The site on this target, mitochondrial inner membrane protease subunit 2 from Thripinae (possibly a single domain of it), mixes proline-rich loops and hydrophobic side chains with charged groups and exposed backbone. A binder has to cover the greasy parts without burying polar atoms that have no partner.

Target sequence: MPWRSLAALGRIIQVAVTTAVLIYPLVFQGDKFFKVRVFKVNGRSMHPCLNPYSSKCDDWVYVRDVGECEIHRGDVVTFIPPKDPSALFIKRVIGLEGDTVVKSDGASTSLITVPLGHYWVEGDNKGLSIDSQQFGPVPKSLLQSKAFYIIWPPSRWKKIFNEFSSECKPANQSEI

Starting design, a 73-residue minibinder: QYSAPDYLAELRAIANDPSLSYAEKIRRQRRLLRRLRDDMQENNIDFTDDQYYELYYYLYYEYGPFYYFDDYQ

Backbone model:
């Protein structure tokens, strides 16, 4: 009877050790197998898409280097803002090179053609965002990453919405 | 450890390298600017006003019109 208990304990220990050995490379060398890049969203300039006013916790988003993906209209990107090389902003791409975009100064509007080699970016929270409406088009070399998913907090796990992609806009699940 | 003149010298070298394609210049400048941002978060790298102007000049002028600096909007 004690030998069966010792054998069962030995098997449990062997399974635990084997599992740890198999999982260890994935956890400690995850960047070798999975290039996980995470960006913590600060501020409310992307409300309601990111950091909505109803949320008490900052969103954390999964991002990929822009060199690994194609940038489309409506994508959410991180970039180094033109006048502060130490900062990192997150905004939505409104215009690609050659696009005509609307610039508003509160009293009037004008049409701006996005120069070659640039993007036009705006925050979803129009009343709070400091973006291309203030500092103009953003050179491609300042773009750093594209955001794909909210991965924290768990209650907000979802794909980041892009209204220009039918695959990303569920017809009956819009939230008001 | 890179200083502000070191970053500007590398930026000029990338911009003026005739062997690099447009896409490769963008990739190298992007990597350099990411490194600069990371360094500025960990170290005090002081740019003078003239050095900030030079940084801005190569990023905007080299690859597109100076839309931000042209007051035609």
């Amino acid at each position: 009877m004690p030998w069966r208990s010792l054998a069962a304990l030995g098997r449990i220990i062997q399974v635990a050790v084997t599992t740890a050995v198999l999982i260890y490379p994935l956890v400690f060398q995850g960047d070798k197998f999975f290039k996980v890049r995470v960006f913590k969203v600060n501020g409310r300039s992307m409300h309601p898409c990111l950091n909505p006013y109803s949320s008490k916790c900052d969103d954390w988003v999964y991002v990929r280097d822009v060199g690994e993906c194609e940038i489309h209209r409506g994508d959410v990107v991180t970039f180094i803002p033109p006048k502060d090389p130490s900062a990192l902003f997150i905004k939505r791409v409104i215009g690609l090179e050659g696009d005509t975009v609307v610039k508003s100064d509160g009293a009037s509007t004008s049409l701006i053609t996005v120069p070659l080699g640039h993007y036009w970016v705006e925050g979803d929270n129009k009343g709070l965002s400091i973006d291309s409406q203030q500092f103009g088009p953003v050179p491609k070399s300042l773009l750093q990453s594209k955001a794909f998913y909210i991965i924290w907090p768990p209650s907000r796990w979802k794909k980041i919405f892009n209204e220009f992609s039918s695959e990303c806009k569920p017809a009956n699940q819009s939230e008001i | 450890q890179y200083s502000a003149p070191d970053y500007l010298a590398e930026l000029r070298a990338i911009a003026n390298d005739p062997s690099l394609s447009y896409a490769e210049k963008i990739r190298r400048q992007r990597r350099l600017l990411r490194r600069l941002r990371d360094d500025m978060q960990e170290n005090n790298i002081d740019f003078t006003d003239d050095q900030y102007y030079e940084l801005y000049y190569y990023l905007y002028y080299e690859y597109g019109p100076f839309y931000y600096f042209d007051d035609y909007q």

All structures and effects here come from computer prediction, and none has been confirmed by experiment. Each variant is built on and compared with the reference, the best design so far. Swaps are always in the binder.

## Variant 1: positions 34, 40, 60 and 73

Arg34Leu + Met40Arg + Tyr60Ser + Gln73Val appears, in the prediction, to compromise binding severely. In the reference, binder Arg34 forms a salt bridge with target Asp65, Met40 rests on target Pro85 and Ser86, and Tyr60 covers target His118 and Pro139. The variant has no reliable placement, so I cannot say which change matters.

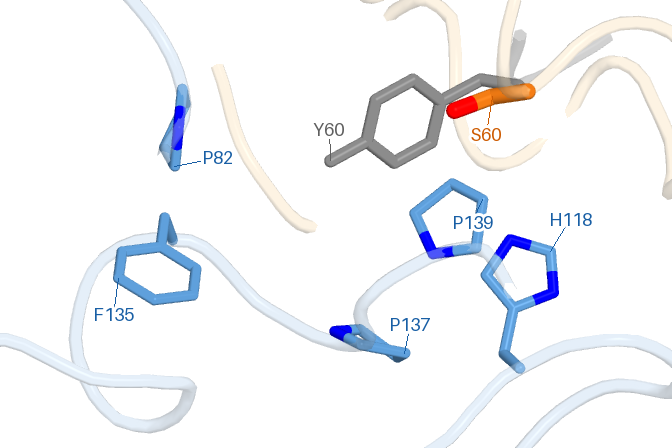
Tyr60Ser near target His118 and Pro139, with the old side chain gray, the new one orange and target residues blue. Throughout, dashed lines are the polar contacts of just the one model drawn; the text follows the consensus of the predictions, so the two can differ.

## Variant 2: positions 26, 56, 59 and 65

For Ile26Pro + Tyr56Val + Leu59Val + Pro65Ile, the computed verdict is much worse binding. No trustworthy complex emerges. Proline may disturb helix 2 where binder Ile26 meets target Lys140 and Ser141, and valine lacks the hydroxyl Tyr56 offers to the backbone of target Pro82. Either could contribute.

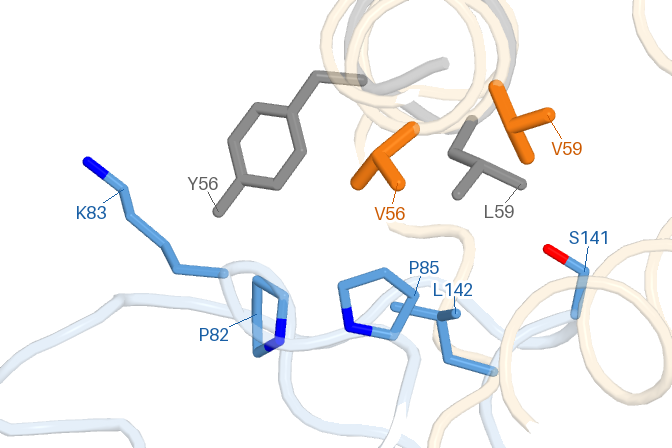
Tyr56Val and Leu59Val, overlaid on the earlier pose, with target Pro82, Pro85 and Leu142.

## Variant 3: positions 37 and 52

With Arg37Tyr + Tyr52Trp, the binder is expected to bind far less strongly. Its position becomes uncertain. Binder Arg37 normally lies against target Ile80, Ser86 and Leu88 and hydrogen-bonds to the Ala87 backbone, a fit a rigid ring may not reproduce. Tryptophan also adds bulk beside target Pro85.

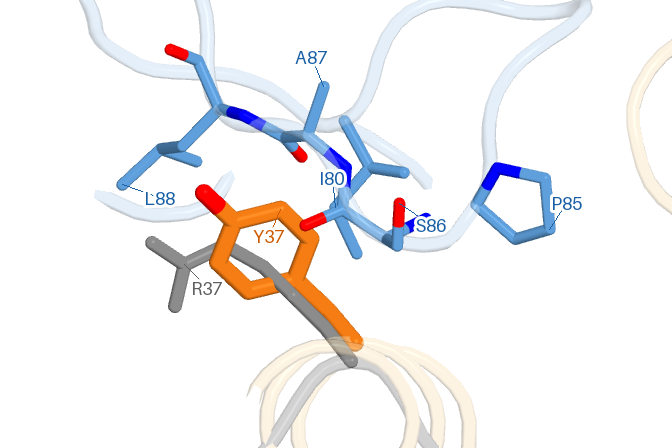
Arg37Tyr, overlaid on the earlier pose, with target Ile80, Ser86, Ala87 and Leu88.

## Variant 4: positions 22, 37, 59 and 60

Tyr22Glu + Arg37Ser + Leu59Asp + Tyr60Arg appears to weaken modelled binding drastically. There is no dependable pose to inspect. Serine lacks arginine's reach, and the swaps at 59 and 60 put charges where the binder covers target Leu142 and Pro139. Burying unpaired charge is generally costly.

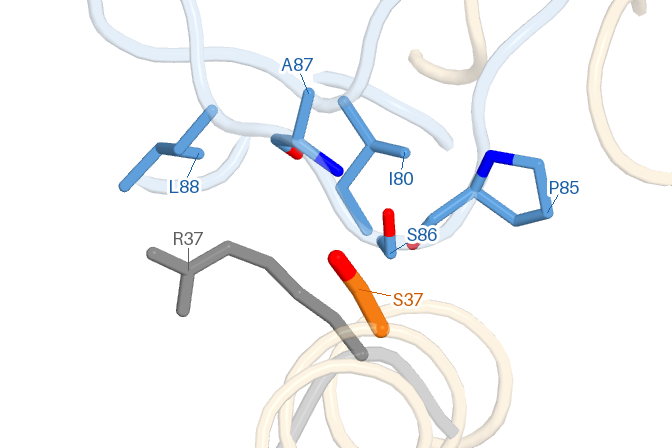
Arg37Ser, overlaid on the earlier pose, with target Ile80, Ser86, Ala87 and Leu88.

## Variant 5: positions 37 and 65

The verdict on Arg37Phe + Pro65Asn is a steep fall in predicted binding. The binder finds no convincing position. Its Pro65 has no stable target contact, so I suspect the loss of Arg37, since phenylalanine's ring cannot hydrogen-bond to backbone. An effect of Asn65 on the binder's own loop remains possible.

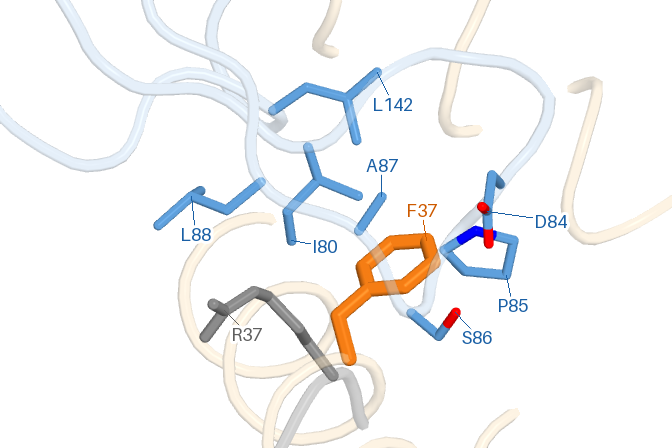
Arg37Phe, overlaid on the earlier pose, with target Ile80, Ala87, Leu88 and Leu142.

## Variant 6: positions 30 and 34

Given Arg30Gln + Arg34Ala, the binder should bind about as strongly, by prediction. Binder Gln30 keeps arginine's contacts with target Val66, Ser141 and the Lys140 backbone, and trades a hydrogen bond to Leu143 for one to Gln144. Ala34 gives up the salt bridge to target Asp65, but binder Arg27 takes it over, which probably compensates. The starting design remains the reference.

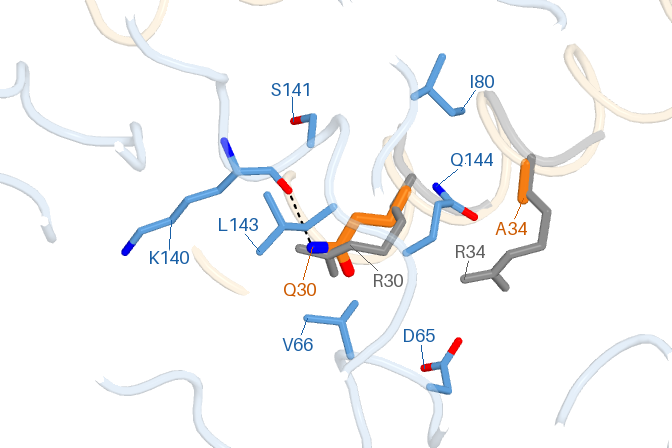
Arg30Gln and Arg34Ala with target Asp65, Val66, Lys140 and Gln144.

## Variant 7: position 52

Tyr52Phe appears neutral in the prediction. Either ring sits on target Pro85, suggesting that the hydroxyl contributes little. Binder Tyr56 picks up a hydrogen bond to the target Lys83 backbone without evident benefit, and the swap is not kept.

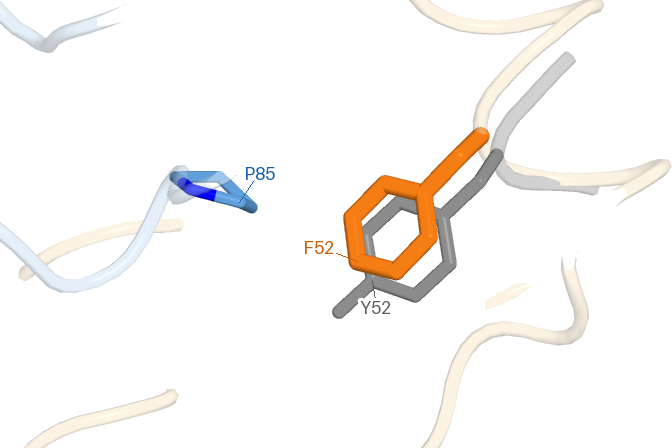
Tyr52Phe beside target Pro85.

## Variant 8: position 55

For Leu55Phe, the computed verdict is steady binding. The ring loses leucine's contact with target Pro85, while binder Gln41 gains a hydrogen bond to the target Ser86 backbone. These may cancel, or both may be minor. Leucine stays.

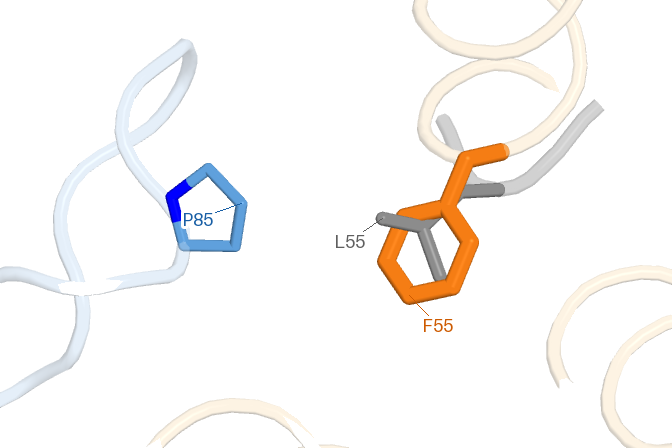
Leu55Phe beside target Pro85.

## Variant 9: position 52

With Tyr52Thr, the binder is predicted to bind more strongly. Threonine touches target Lys83 in place of Pro85. Binder Tyr56 now hydrogen-bonds to the target Pro81 backbone and contacts Leu142, and binder Gln41 reaches the target Ser86 backbone. Since phenylalanine was neutral, my reading is that removing the ring lets the neighbors settle against this loop. This becomes the reference.

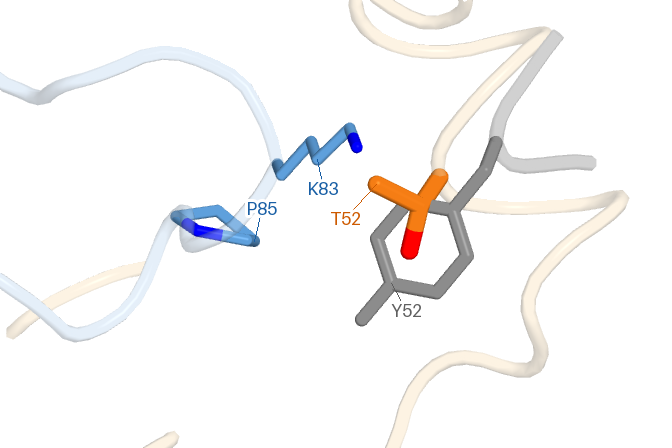
Tyr52Thr with target Lys83 and Pro85.

## Variant 10: position 26

Ile26Val appears to leave predicted binding unchanged. Valine meets target Lys140 and Ser141 just as isoleucine does, so the extra carbon seems dispensable. The reference keeps isoleucine.

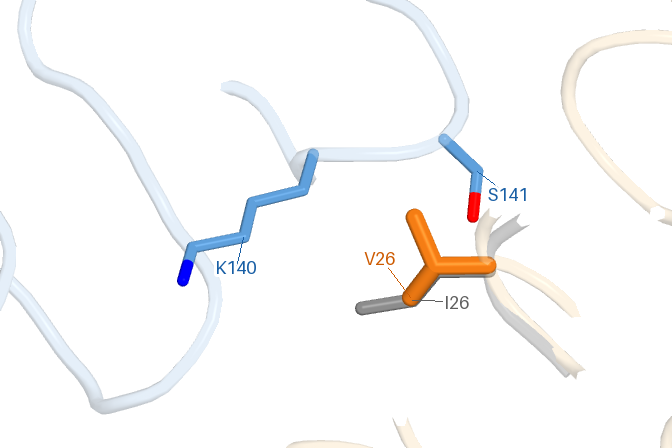
Ile26Val with target Lys140 and Ser141.

## Variant 11: positions 30 and 37

The modelled verdict on Arg30His + Arg37Val is sharply worsened binding. The binder shifts. Its His30 leaves target Val66 and the Lys140 and Leu143 backbone for Gly117 and Pro139, while Val37 keeps target Ile80 and gains Leu142 but loses Ser86 and Leu88. The salt bridge from binder Arg34 to target Asp65 also breaks. The two long side chains may together hold helix 2 in register.

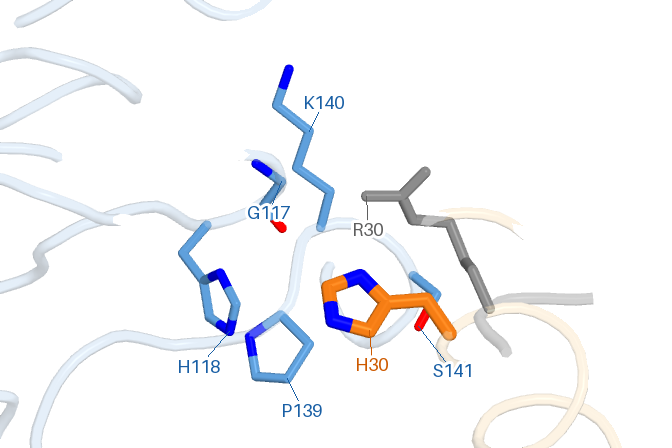
Arg30His, with the old binder overlaid on the new pose, near target Gly117, Pro139 and Ser141.

## Variant 12: positions 26 and 59

With Ile26Val + Leu59Val, the binder is expected to bind more strongly. Binder Val59 retains target Leu142 and adds Pro139, while Val26 touches only Lys140. Elsewhere, binder Gln29 hydrogen-bonds to target Ser141, and binder Phe69 moves from target Lys83 to Lys103 and Trp120.

Ile26Val alone was neutral on this reference, so Leu59Val is the likelier cause, perhaps by allowing a snugger fit. Its presence in variant 2 shows how companion swaps can mask a useful one. Both valines enter the reference.

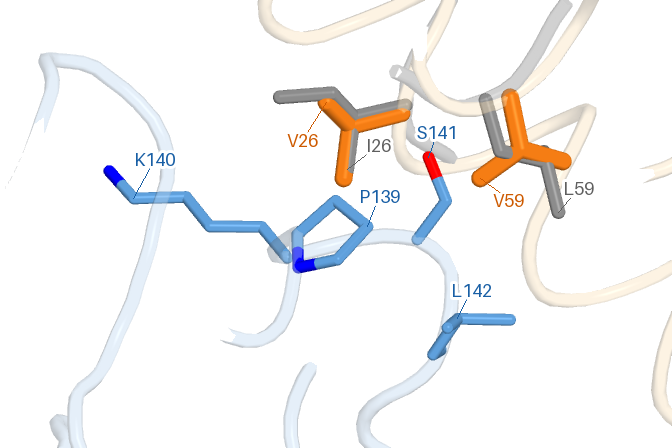
Leu59Val and Ile26Val with target Pro139, Lys140, Ser141 and Leu142.

## Variant 13: positions 30 and 41

Arg30Trp + Gln41Arg appears to compromise predicted binding heavily. No credible arrangement results. Tryptophan may be too broad for the spot where binder Arg30 reaches the backbone of target Lys140 and Leu143. The other swap replaces glutamine's link to target Ser86, so the blame cannot be assigned.

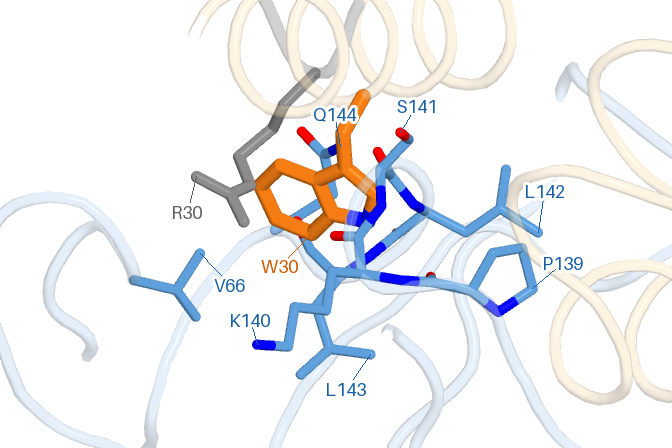
Arg30Trp, overlaid on the earlier pose, with target Val66, Lys140, Ser141 and Leu143.

## Variant 14: positions 36, 63, 69 and 70

For Leu36His + Tyr63Ile + Phe69Leu + Asp70Leu, the verdict is a large drop in computed binding. None of the new side chains holds a target contact. Binder Tyr63 had covered target His118, and Phe69 a patch including target Trp120 and Phe135. The pose slips, and binder Arg37 loses its packing against target Ser86 and Leu88. The missing rings may have steadied this end of the interface.

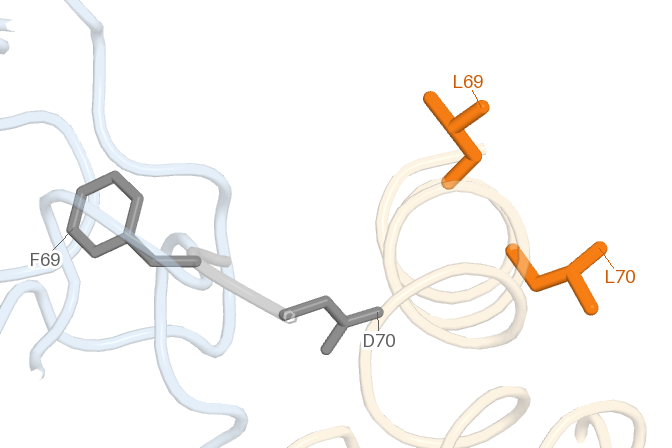
Phe69Leu and Asp70Leu, with the old binder overlaid on the new pose and no target residue near enough to draw.

## Variant 15: positions 23 and 47

Carrying Ala23Glu + Phe47Leu, the binder is predicted to bind just as strongly. Neither original side chain engages the target, and of the new ones, Leu47 merely grazes target Pro85. These positions seem peripheral, and neither swap is retained.

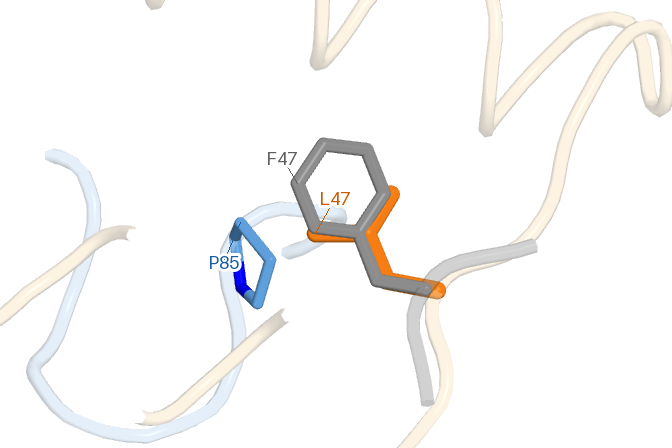
Phe47Leu near target Pro85.

## Variant 16: positions 30, 34, 40 and 56

Arg30Phe + Arg34Phe + Met40Lys + Tyr56Phe appears to damage modelled binding badly. The placement is unreliable. Binder Tyr56 by now hydrogen-bonds to the backbone of target Pro81 and Asp84, which phenylalanine's side chain cannot do. Both arginines' polar groups also go, and a charge arrives beside target Pro85, leaving several plausible causes.

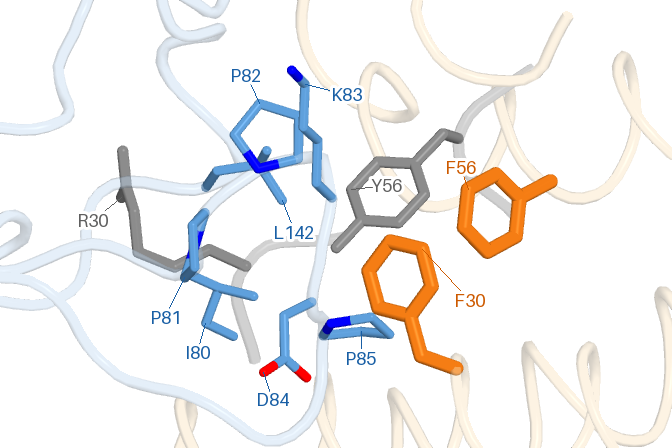
Tyr56Phe and Arg30Phe with target Pro81, Asp84, Pro85 and Leu142.

## Variant 17: positions 29, 43, 67 and 71

The computed verdict on Gln29Met + Asn43Gly + Tyr67Ala + Asp71Tyr is improved binding. Binder Tyr71 lies on target Pro115, where aspartate made no lasting contact, and binder Arg37 gains a hydrogen bond to the target Ser86 backbone. Positions 43 and 67 stay clear of the target.

There are losses too: binder Met29 cannot keep the hydrogen bond to target Ser141, Thr52 leaves target Lys83, and Phe69 leaves target Lys103 and Trp120. A ring on proline is a plausible source of the gain, but no swap is isolated. All four pass into the reference.

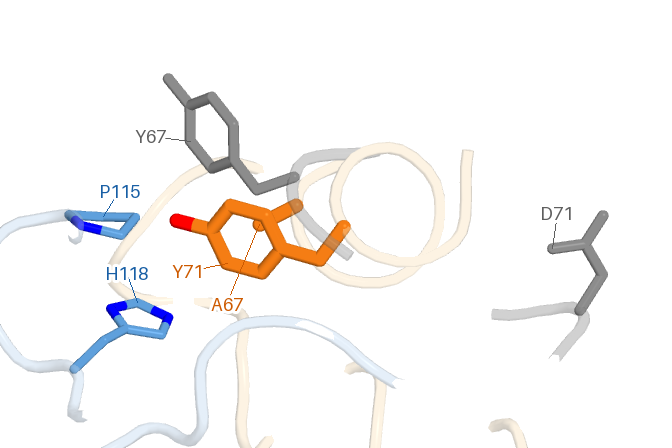
Asp71Tyr and Tyr67Ala, with the old binder overlaid on the new pose, near target Pro115 and His118.

## Variant 18: positions 33, 34, 55 and 72

With Leu33Lys + Arg34Ser + Leu55Lys + Tyr72Asn, the binder is expected to bind much less strongly. No well-defined complex forms. The lysines bring charge near target Leu142 and Pro85, serine gives up the salt bridge to target Asp65, and asparagine replaces a ring lying on target Pro82, Lys83 and Phe135. The harm may be shared.

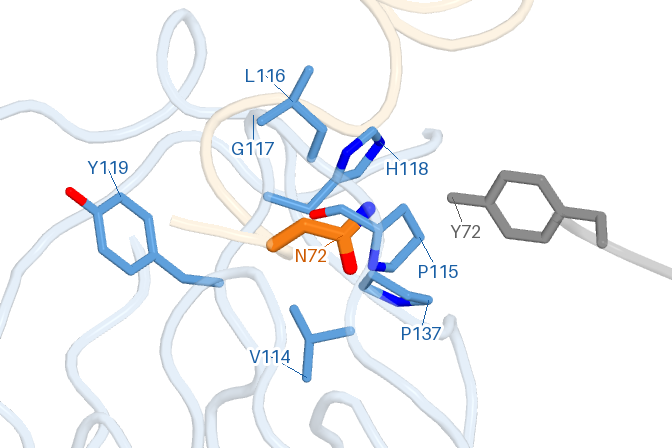
Tyr72Asn, overlaid on the earlier pose, with target Pro115, His118 and Pro137.

## What the target wants

The best design is variant 17, with a confidently modelled interface and far better predicted binding than the start. It carries Ile26Val + Gln29Met + Asn43Gly + Tyr52Thr + Leu59Val + Tyr67Ala + Asp71Tyr.

Final sequence: QYSAPDYLAELRAIANDPSLSYAEKVRRMRRLLRRLRDDMQEGNIDFTDDQTYELYYYVYYEYGPFAYFDYYQ

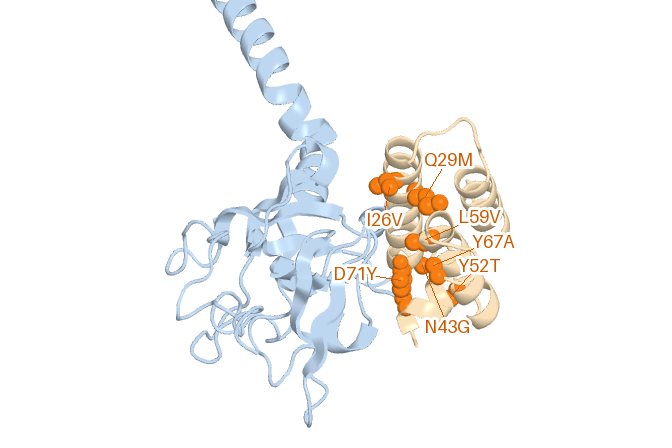
The final complex, with the target pale blue, the binder pale orange and side chains that differ from the start as orange spheres.

On binder helix 2, the predictions favor long polar side chains that reach target backbone. Arg37 serves the target loop around Ser86 and Ala87, helped by binder Met40 and Gln41. Every variant replacing it fares far worse, although each includes other swaps. Binder position 30 suits arginine, or glutamine in the one pairing tried, near target Lys140. Target Asp65 pairs with binder Arg34, but Arg27 can apparently stand in.

On helix 3, they favor compact side chains, Thr52 by target Pro85 and probably Val59 by target Leu142, flanking a Tyr56 that both packs against the proline-rich loop and hydrogen-bonds to it. Binder tyrosines 60, 63, 71 and 72 cover target Pro139, His118, Pro115 and Phe135, respectively. Binder position 26 accepts valine or isoleucine.

With the caution that the evidence comes from combined swaps, the predictions argue against replacing Arg37, putting rings at binder position 30, breaking helix 2 with proline, stripping the contacting aromatics, or placing charge against the target's prolines and Leu142.